Target, auxin-induced protein 15a from Lamiales: MDVPKGHFPVYVGENRSRYIVPISFLTHPEFQCLLRRAEEEFGFDHDMGLTIPCEEVVFRSLTSMLR

Starting minibinder: NNKEDERLATVIIIIATEYIPNVKEYVDDSTKEELKEIYKDLMILRDLLKELKKKVSDTDLKKKLKTTIRKLEILANKVKKMIEELDEDDQ

All structures here are computed, and the binding outcomes are predictions drawn from their interfaces rather than measurements.

## Variant 1: I12V and E34K

Placing I12V and E34K in the starting design shifts predicted binding unfavorably. The binder's helix 1 position 12 has no steady target contact with either side chain. Its E34, in helix 2, forms a salt bridge with target K5, whereas K34 loses touch with it. The charge reversal is the likelier cause, though the mutations are not separated. The starting design remains the current lead.

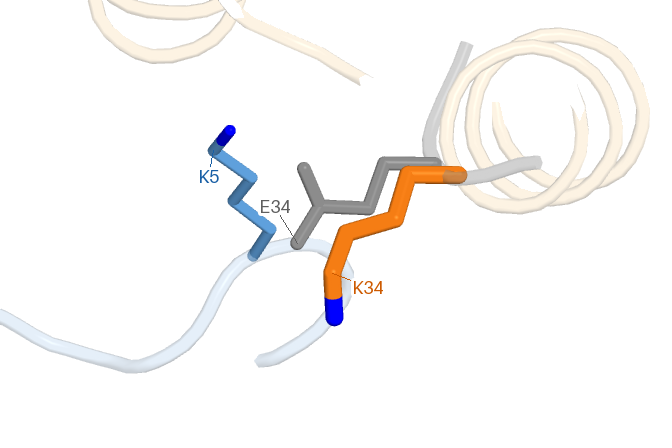
E34K beside target K5, with the old side chain gray, the new one orange and target residues blue. The close-ups each come from a single predicted structure, whose polar contacts are dashed; the discussion ignores those that don't recur across predictions.

## Variant 2: I14F and N22H

What I14F and N22H do to predicted binding, relative to the current lead, is improve it. In helix 1, I14 touches only target F44, while F14 also reaches D45 and G49 in the same loop. Binder I15 picks up target L50 too. Position 22 has no steady contact before or after, so the ring's wider coverage is the plausible explanation. Both mutations carry forward into the current lead.

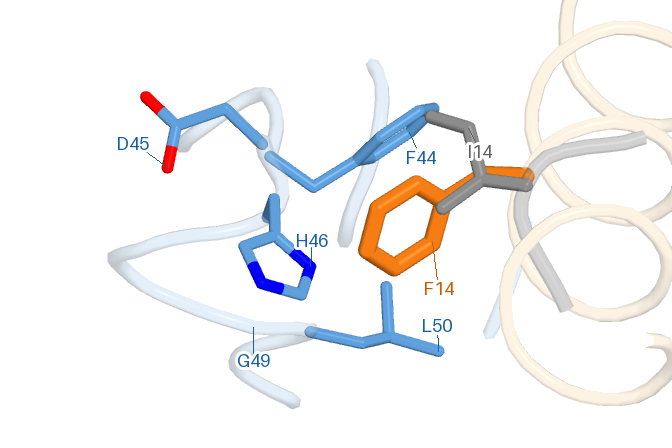
I14F with target F44, D45, H46, G49 and L50.

## Variant 3: E4D and Y19I

With E4D and Y19I introduced, predicted affinity holds about steady. Both sit in helix 1. The shorter D4 still lies against target R36 but gives up the salt bridge. I19 keeps target I23 and trades G6 for F8, which suggests an aliphatic side chain can serve on this nonpolar patch. Neither mutation is kept.

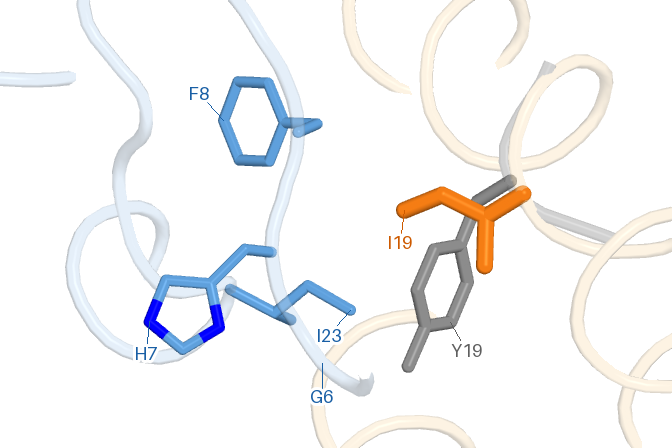
Y19I with target G6, H7, F8 and I23.

## Variant 4: F14W and D41H

Applied to the current lead, F14W and D41H are predicted to be detrimental. W14 keeps the phenylalanine's contacts and adds target L50. In helix 2, H41 keeps target I23 and adds G6. These gains don't explain the result, and either mutation could be responsible, so both are dropped. Touching more of the target does not guarantee a better fit.

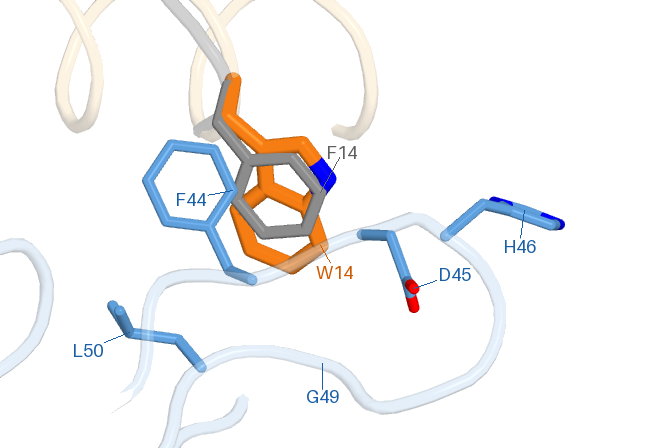
F14W with target F44, D45, H46, G49 and L50.

## Variant 5: E34R and D41E

A quick pass on E34R and D41E: the pair seems to hurt predicted binding. E41 rests on target I23 just as D41 does. R34 still touches target K5 but cannot form a salt bridge with another positive residue, and the hydrogen bond from binder S30 to K5 also disappears. As in variant 1, suspicion falls on the positive charge at 34. The current lead stands.

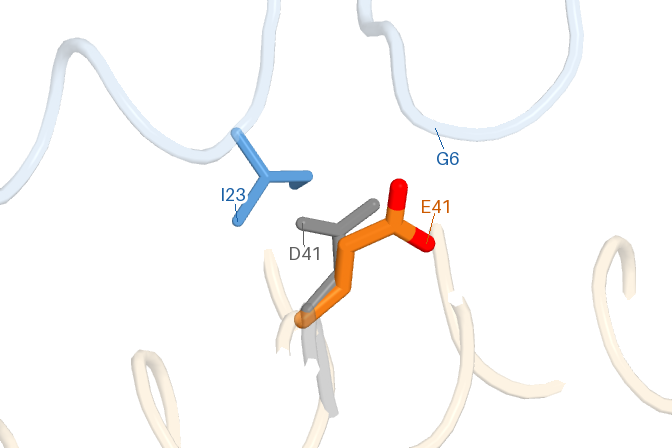
D41E near target G6 and I23.

## Variant 6: R7K and V11W

With R7K and V11W, modelled binding is likely far worse than that of the current lead. In helix 1, R7 spans target R36, E39 and E40, with a salt bridge to E39; K7 merely touches E39. W11 retains the valine's nonpolar partners, target L35, F44 and L50, but loses E39.

Along the same helix, T10 loses target E39, F14 loses D45, and E18 loses its hydrogen bond to H46. That spread suggests the bulky tryptophan disturbs how the helix sits. Both mutations are discarded.

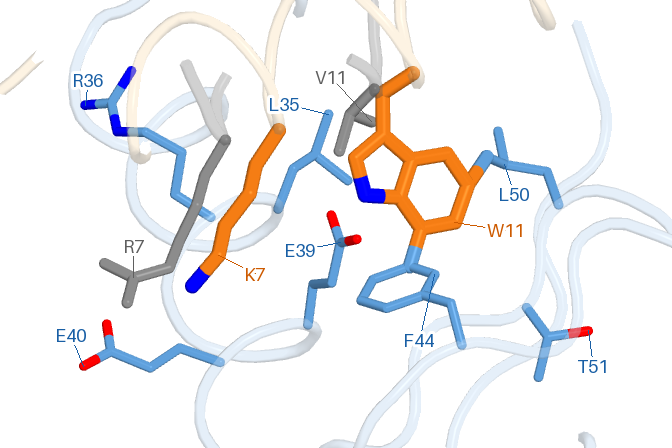
V11W and R7K with target L35, R36, E39, E40, F44, L50 and T51.

## Variant 7: S30R and E34K

S30R and E34K, when placed in the current lead, shift predicted binding very unfavorably. S30, in the loop after helix 1, hydrogen bonds to target K5, which R30 only grazes. K34 replaces the salt bridge with a like charge close to K5. Crowding positive groups around a lysine probably causes repulsion, and even the distant salt bridge from binder E4 to target R36 goes. Neither mutation stays.

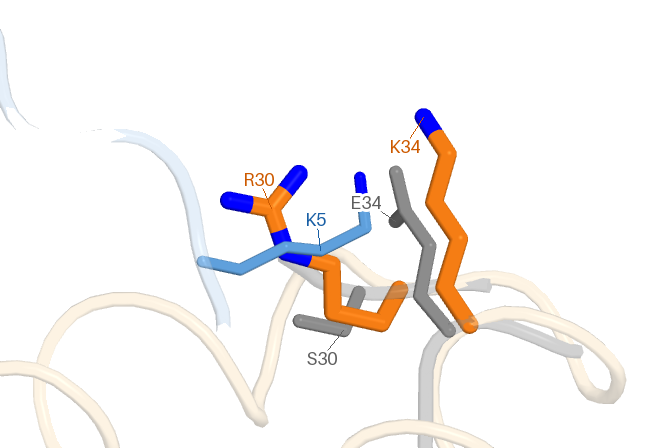
E34K and S30R around target K5.

## Variant 8: E4I and S30P

What E4I and S30P do to predicted binding is reduce it sharply. I4 touches target R36 but has no charge to pair with it. P30 lacks serine's hydroxyl and no longer engages target K5. A new hydrogen bond from binder Y19 to the target's G6 backbone does not make up the difference. Losing polar contacts at both sites may matter, as may proline's constraint on the loop. The current lead is unchanged.

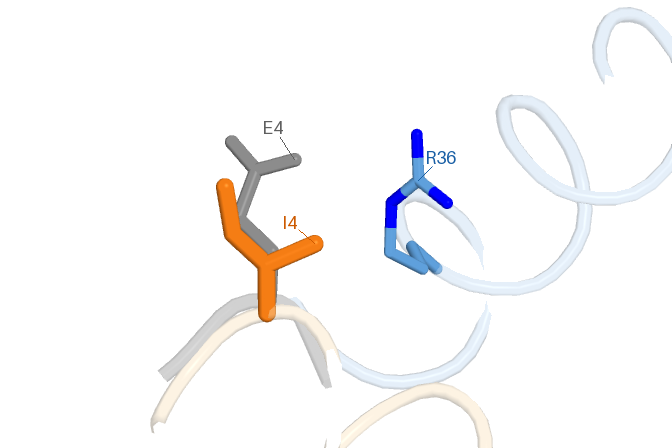
E4I beside target R36.

## Variant 9: E4R and I15E

With E4R and I15E introduced, predicted affinity falls steeply. R4 makes a backbone hydrogen bond with target R36, but like charges now sit where the salt bridge was. In helix 1, I15 nestles among target F8, L26, L35 and L50, while E15 keeps only F8. Binder E18 also lets go of target H46. Repulsion at 4 and a charge in a greasy patch at 15 are both credible causes, and the pair is dropped.

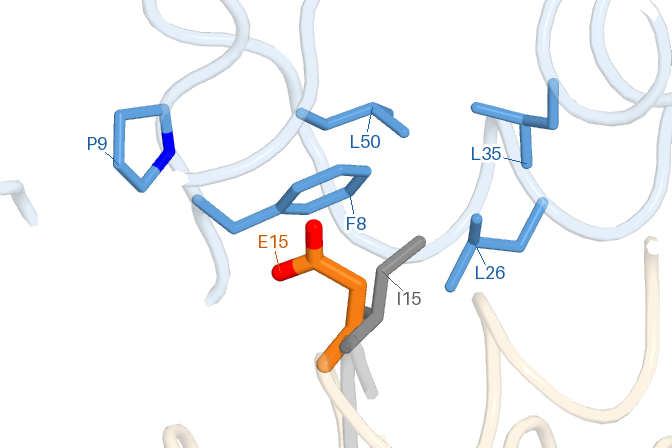
I15E with target F8, P9, L26, L35 and L50.

## Variant 10: R7K and I15V

Applied to the current lead, R7K and I15V are predicted to be roughly neutral. This time K7 keeps target R36, E39 and E40, and the salt bridge moves from E39 to E40. V15 touches only target F8, just as E15 does. If position 15 contributes to the drop in variant 9, its charge therefore probably matters more than the lost packing. Neither mutation is adopted.

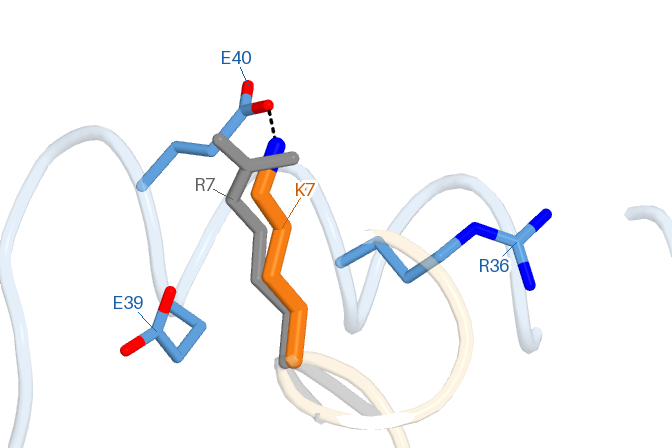
R7K with target R36, E39 and E40.

## Variant 11: R7K and D29A

A quick pass on R7K and D29A: they seem binding-neutral in the prediction. K7 again pairs with target E40, which points further toward V11W as the trouble in variant 6. In the binder's loop, D29 only brushes target K5, and A29 has no steady contact. The hydrogen bond from binder S30 to K5 vanishes too, so it appears dispensable here. The current lead stays.

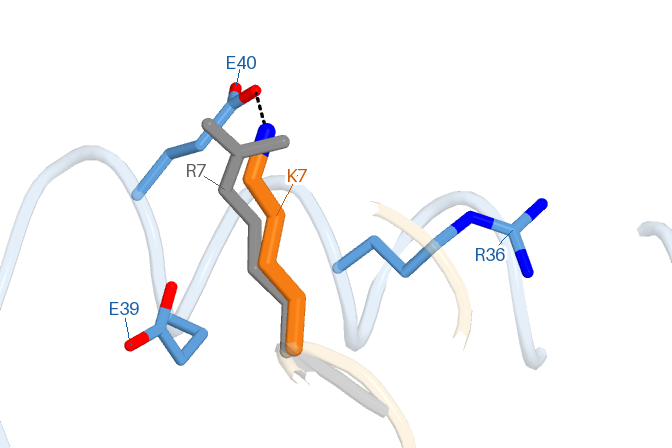
R7K alongside target R36, E39 and E40.

## Variant 12: Y19N and S30Q

With Y19N and S30Q, modelled binding is likely worse than that of the current lead. Q30 preserves the hydrogen bond to target K5 and adds packing against it. Y19 lies on target G6 and I23, whereas the small, polar N19 only skims H7 and I23. Since isoleucine is tolerated in variant 3, lost nonpolar contact at 19 is the more likely cause. Both mutations are dropped.

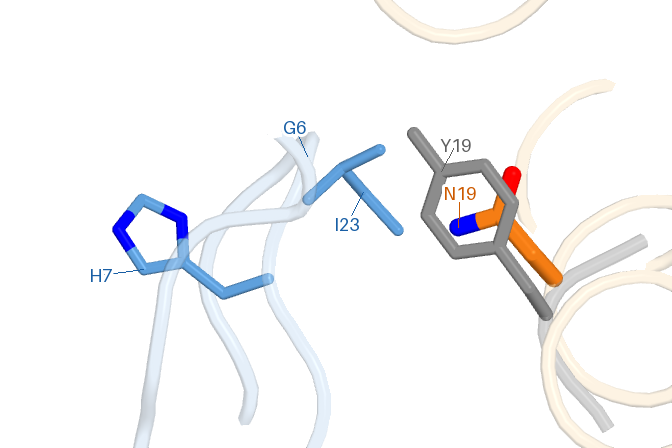
Y19N with target G6, H7 and I23.

## Variant 13: Y26Q and E34D

Placing Y26Q and E34D in the current lead shifts predicted binding unfavorably. Y26, late in helix 1, covers target M1 and K5, while Q26 touches only K5. D34 keeps the salt bridge to K5, but binder S30 loses its hydrogen bond. The missing ring or the shorter acid could be responsible; preserving the charge at 34 is not enough here. Neither carries forward.

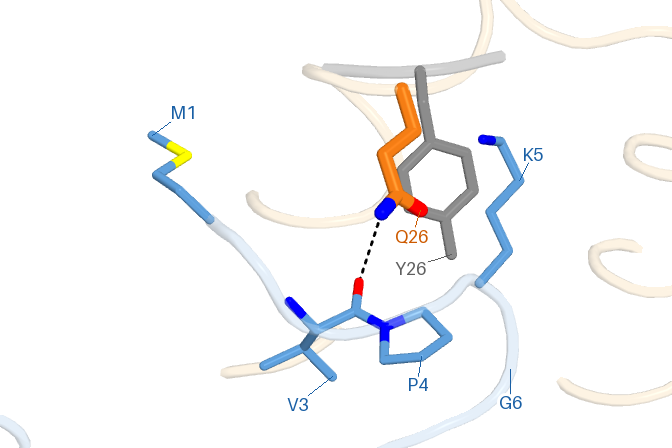
Y26Q with target M1, V3, P4, K5 and G6.

## Variant 14: T10S and Y19F

What T10S and Y19F do to predicted binding is improve it. In helix 1, T10 touches target E39 and F44, while S10 only grazes F44. F19 keeps the tyrosine's contacts with target G6 and I23, and binder Y26 gains a hydrogen bond to the G6 backbone. Removing the hydroxyl at 19 may suit this nonpolar spot, but neither mutation can be credited alone. Both join the current lead.

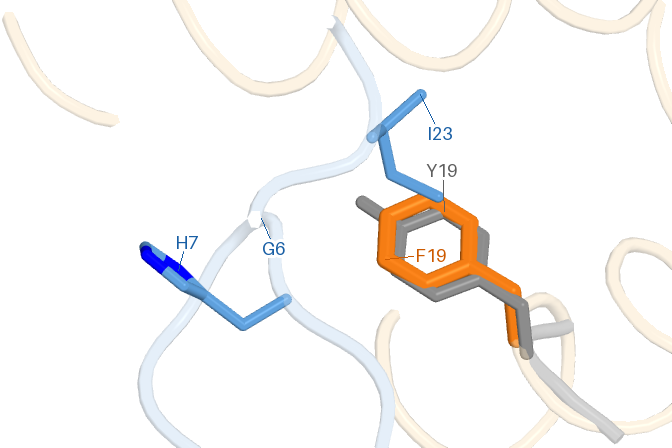
Y19F with target G6, H7 and I23.

## Variant 15: E4D and E37G

With E4D and E37G introduced, predicted affinity barely moves. Position 37, in helix 2, has no steady target contact either way. D4 again touches target R36 without a salt bridge, and it also avoids the close approach of E4 to the like-charged target E40. Those effects may offset each other. The current lead is retained.

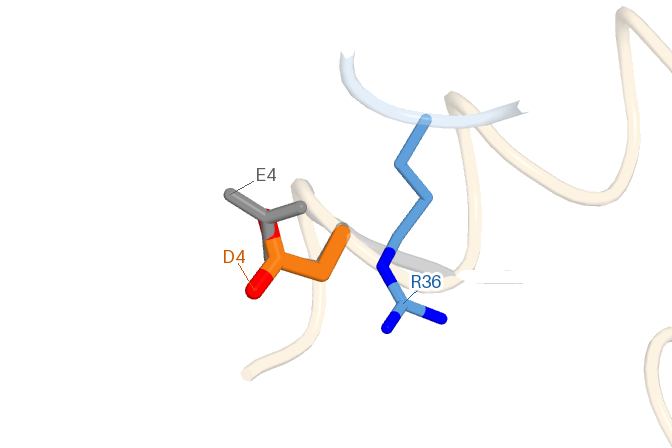
E4D next to target R36.

## Variant 16: E18M and K24L

Applied to the current lead, E18M and K24L are predicted to be about neutral. Both lie in helix 1. E18 touches and hydrogen bonds to target H46, while M18 has no steady contact, and neither does K24 or L24. The bond to H46 apparently adds little, perhaps because water competes for it. Neither mutation is kept.

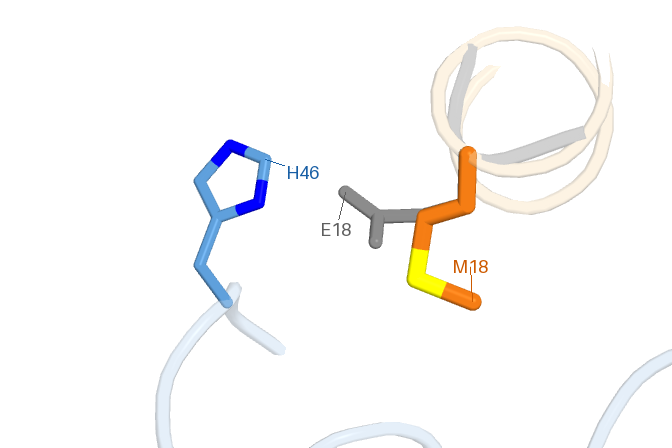
E18M near target H46.

## Variant 17: V11G and E18M

A quick pass on V11G and E18M: predicted binding seems essentially unchanged. G11 gives up the valine's packing on target L35, E39, F44 and L50, leaving only a faint touch on F44. Meanwhile binder F14 gains target L50, I15 gains L35, and M18 trades H46 for F8 and P9. These neighbors may compensate for the missing side chain. The mutations are not adopted.

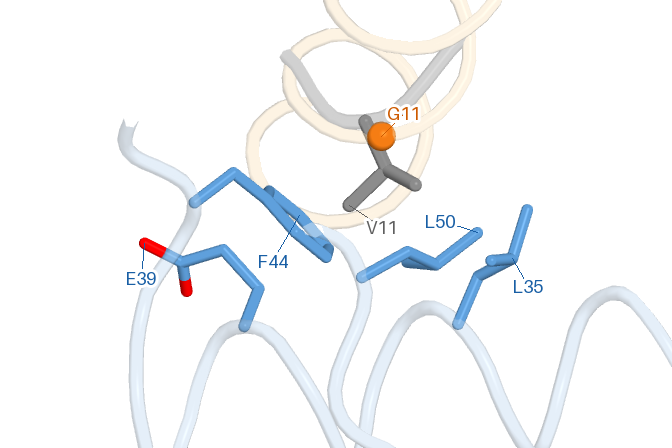
V11G with target L35, E39, F44 and L50.

## The resulting design

The best design overall is variant 14, carrying T10S, I14F, Y19F and N22H. It is predicted to bind better than the starting design, with a confidently modelled interface.

Final sequence: NNKEDERLASVIIFIATEFIPHVKEYVDDSTKEELKEIYKDLMILRDLLKELKKKVSDTDLKKKLKTTIRKLEILANKVKKMIEELDEDDQ

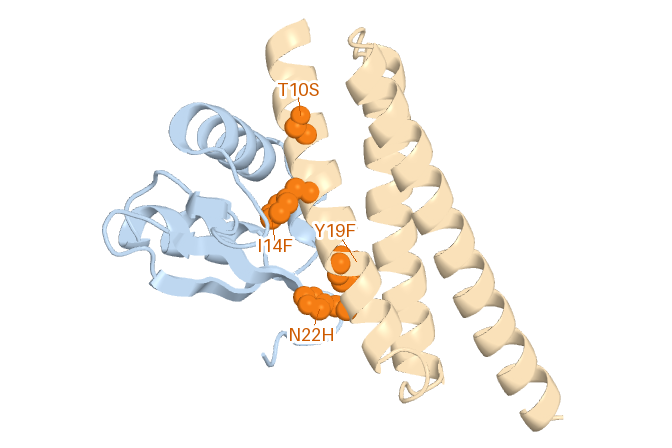
The whole final complex, with the target pale blue, the binder pale orange and the side chains that differ from the start as orange spheres.

## What the predictions favor

Since every variant pairs mutations, these preferences are inferences. The predictions favor a nonpolar face on binder helix 1: phenylalanine at 14 against the target's F44 loop, isoleucine or valine at 15 against F8, and phenylalanine at 19 against G6 and I23, with isoleucine tolerated. Position 11 suits valine and seems to accept less bulk more readily than more. Binder L8, I44, L45 and L48 add nonpolar packing but are never varied.

Around that face, the predictions favor complementary charge: an acid at 4 by target R36, arginine or lysine at 7 by E39 and E40, and glutamate at 34 by K5, supported by Y26 and S30. The things to avoid are positive charge facing target K5 or R36, tryptophan at 11 and possibly 14, charge at 15, a small polar residue at 19, and possibly isoleucine at 4 or proline at 30.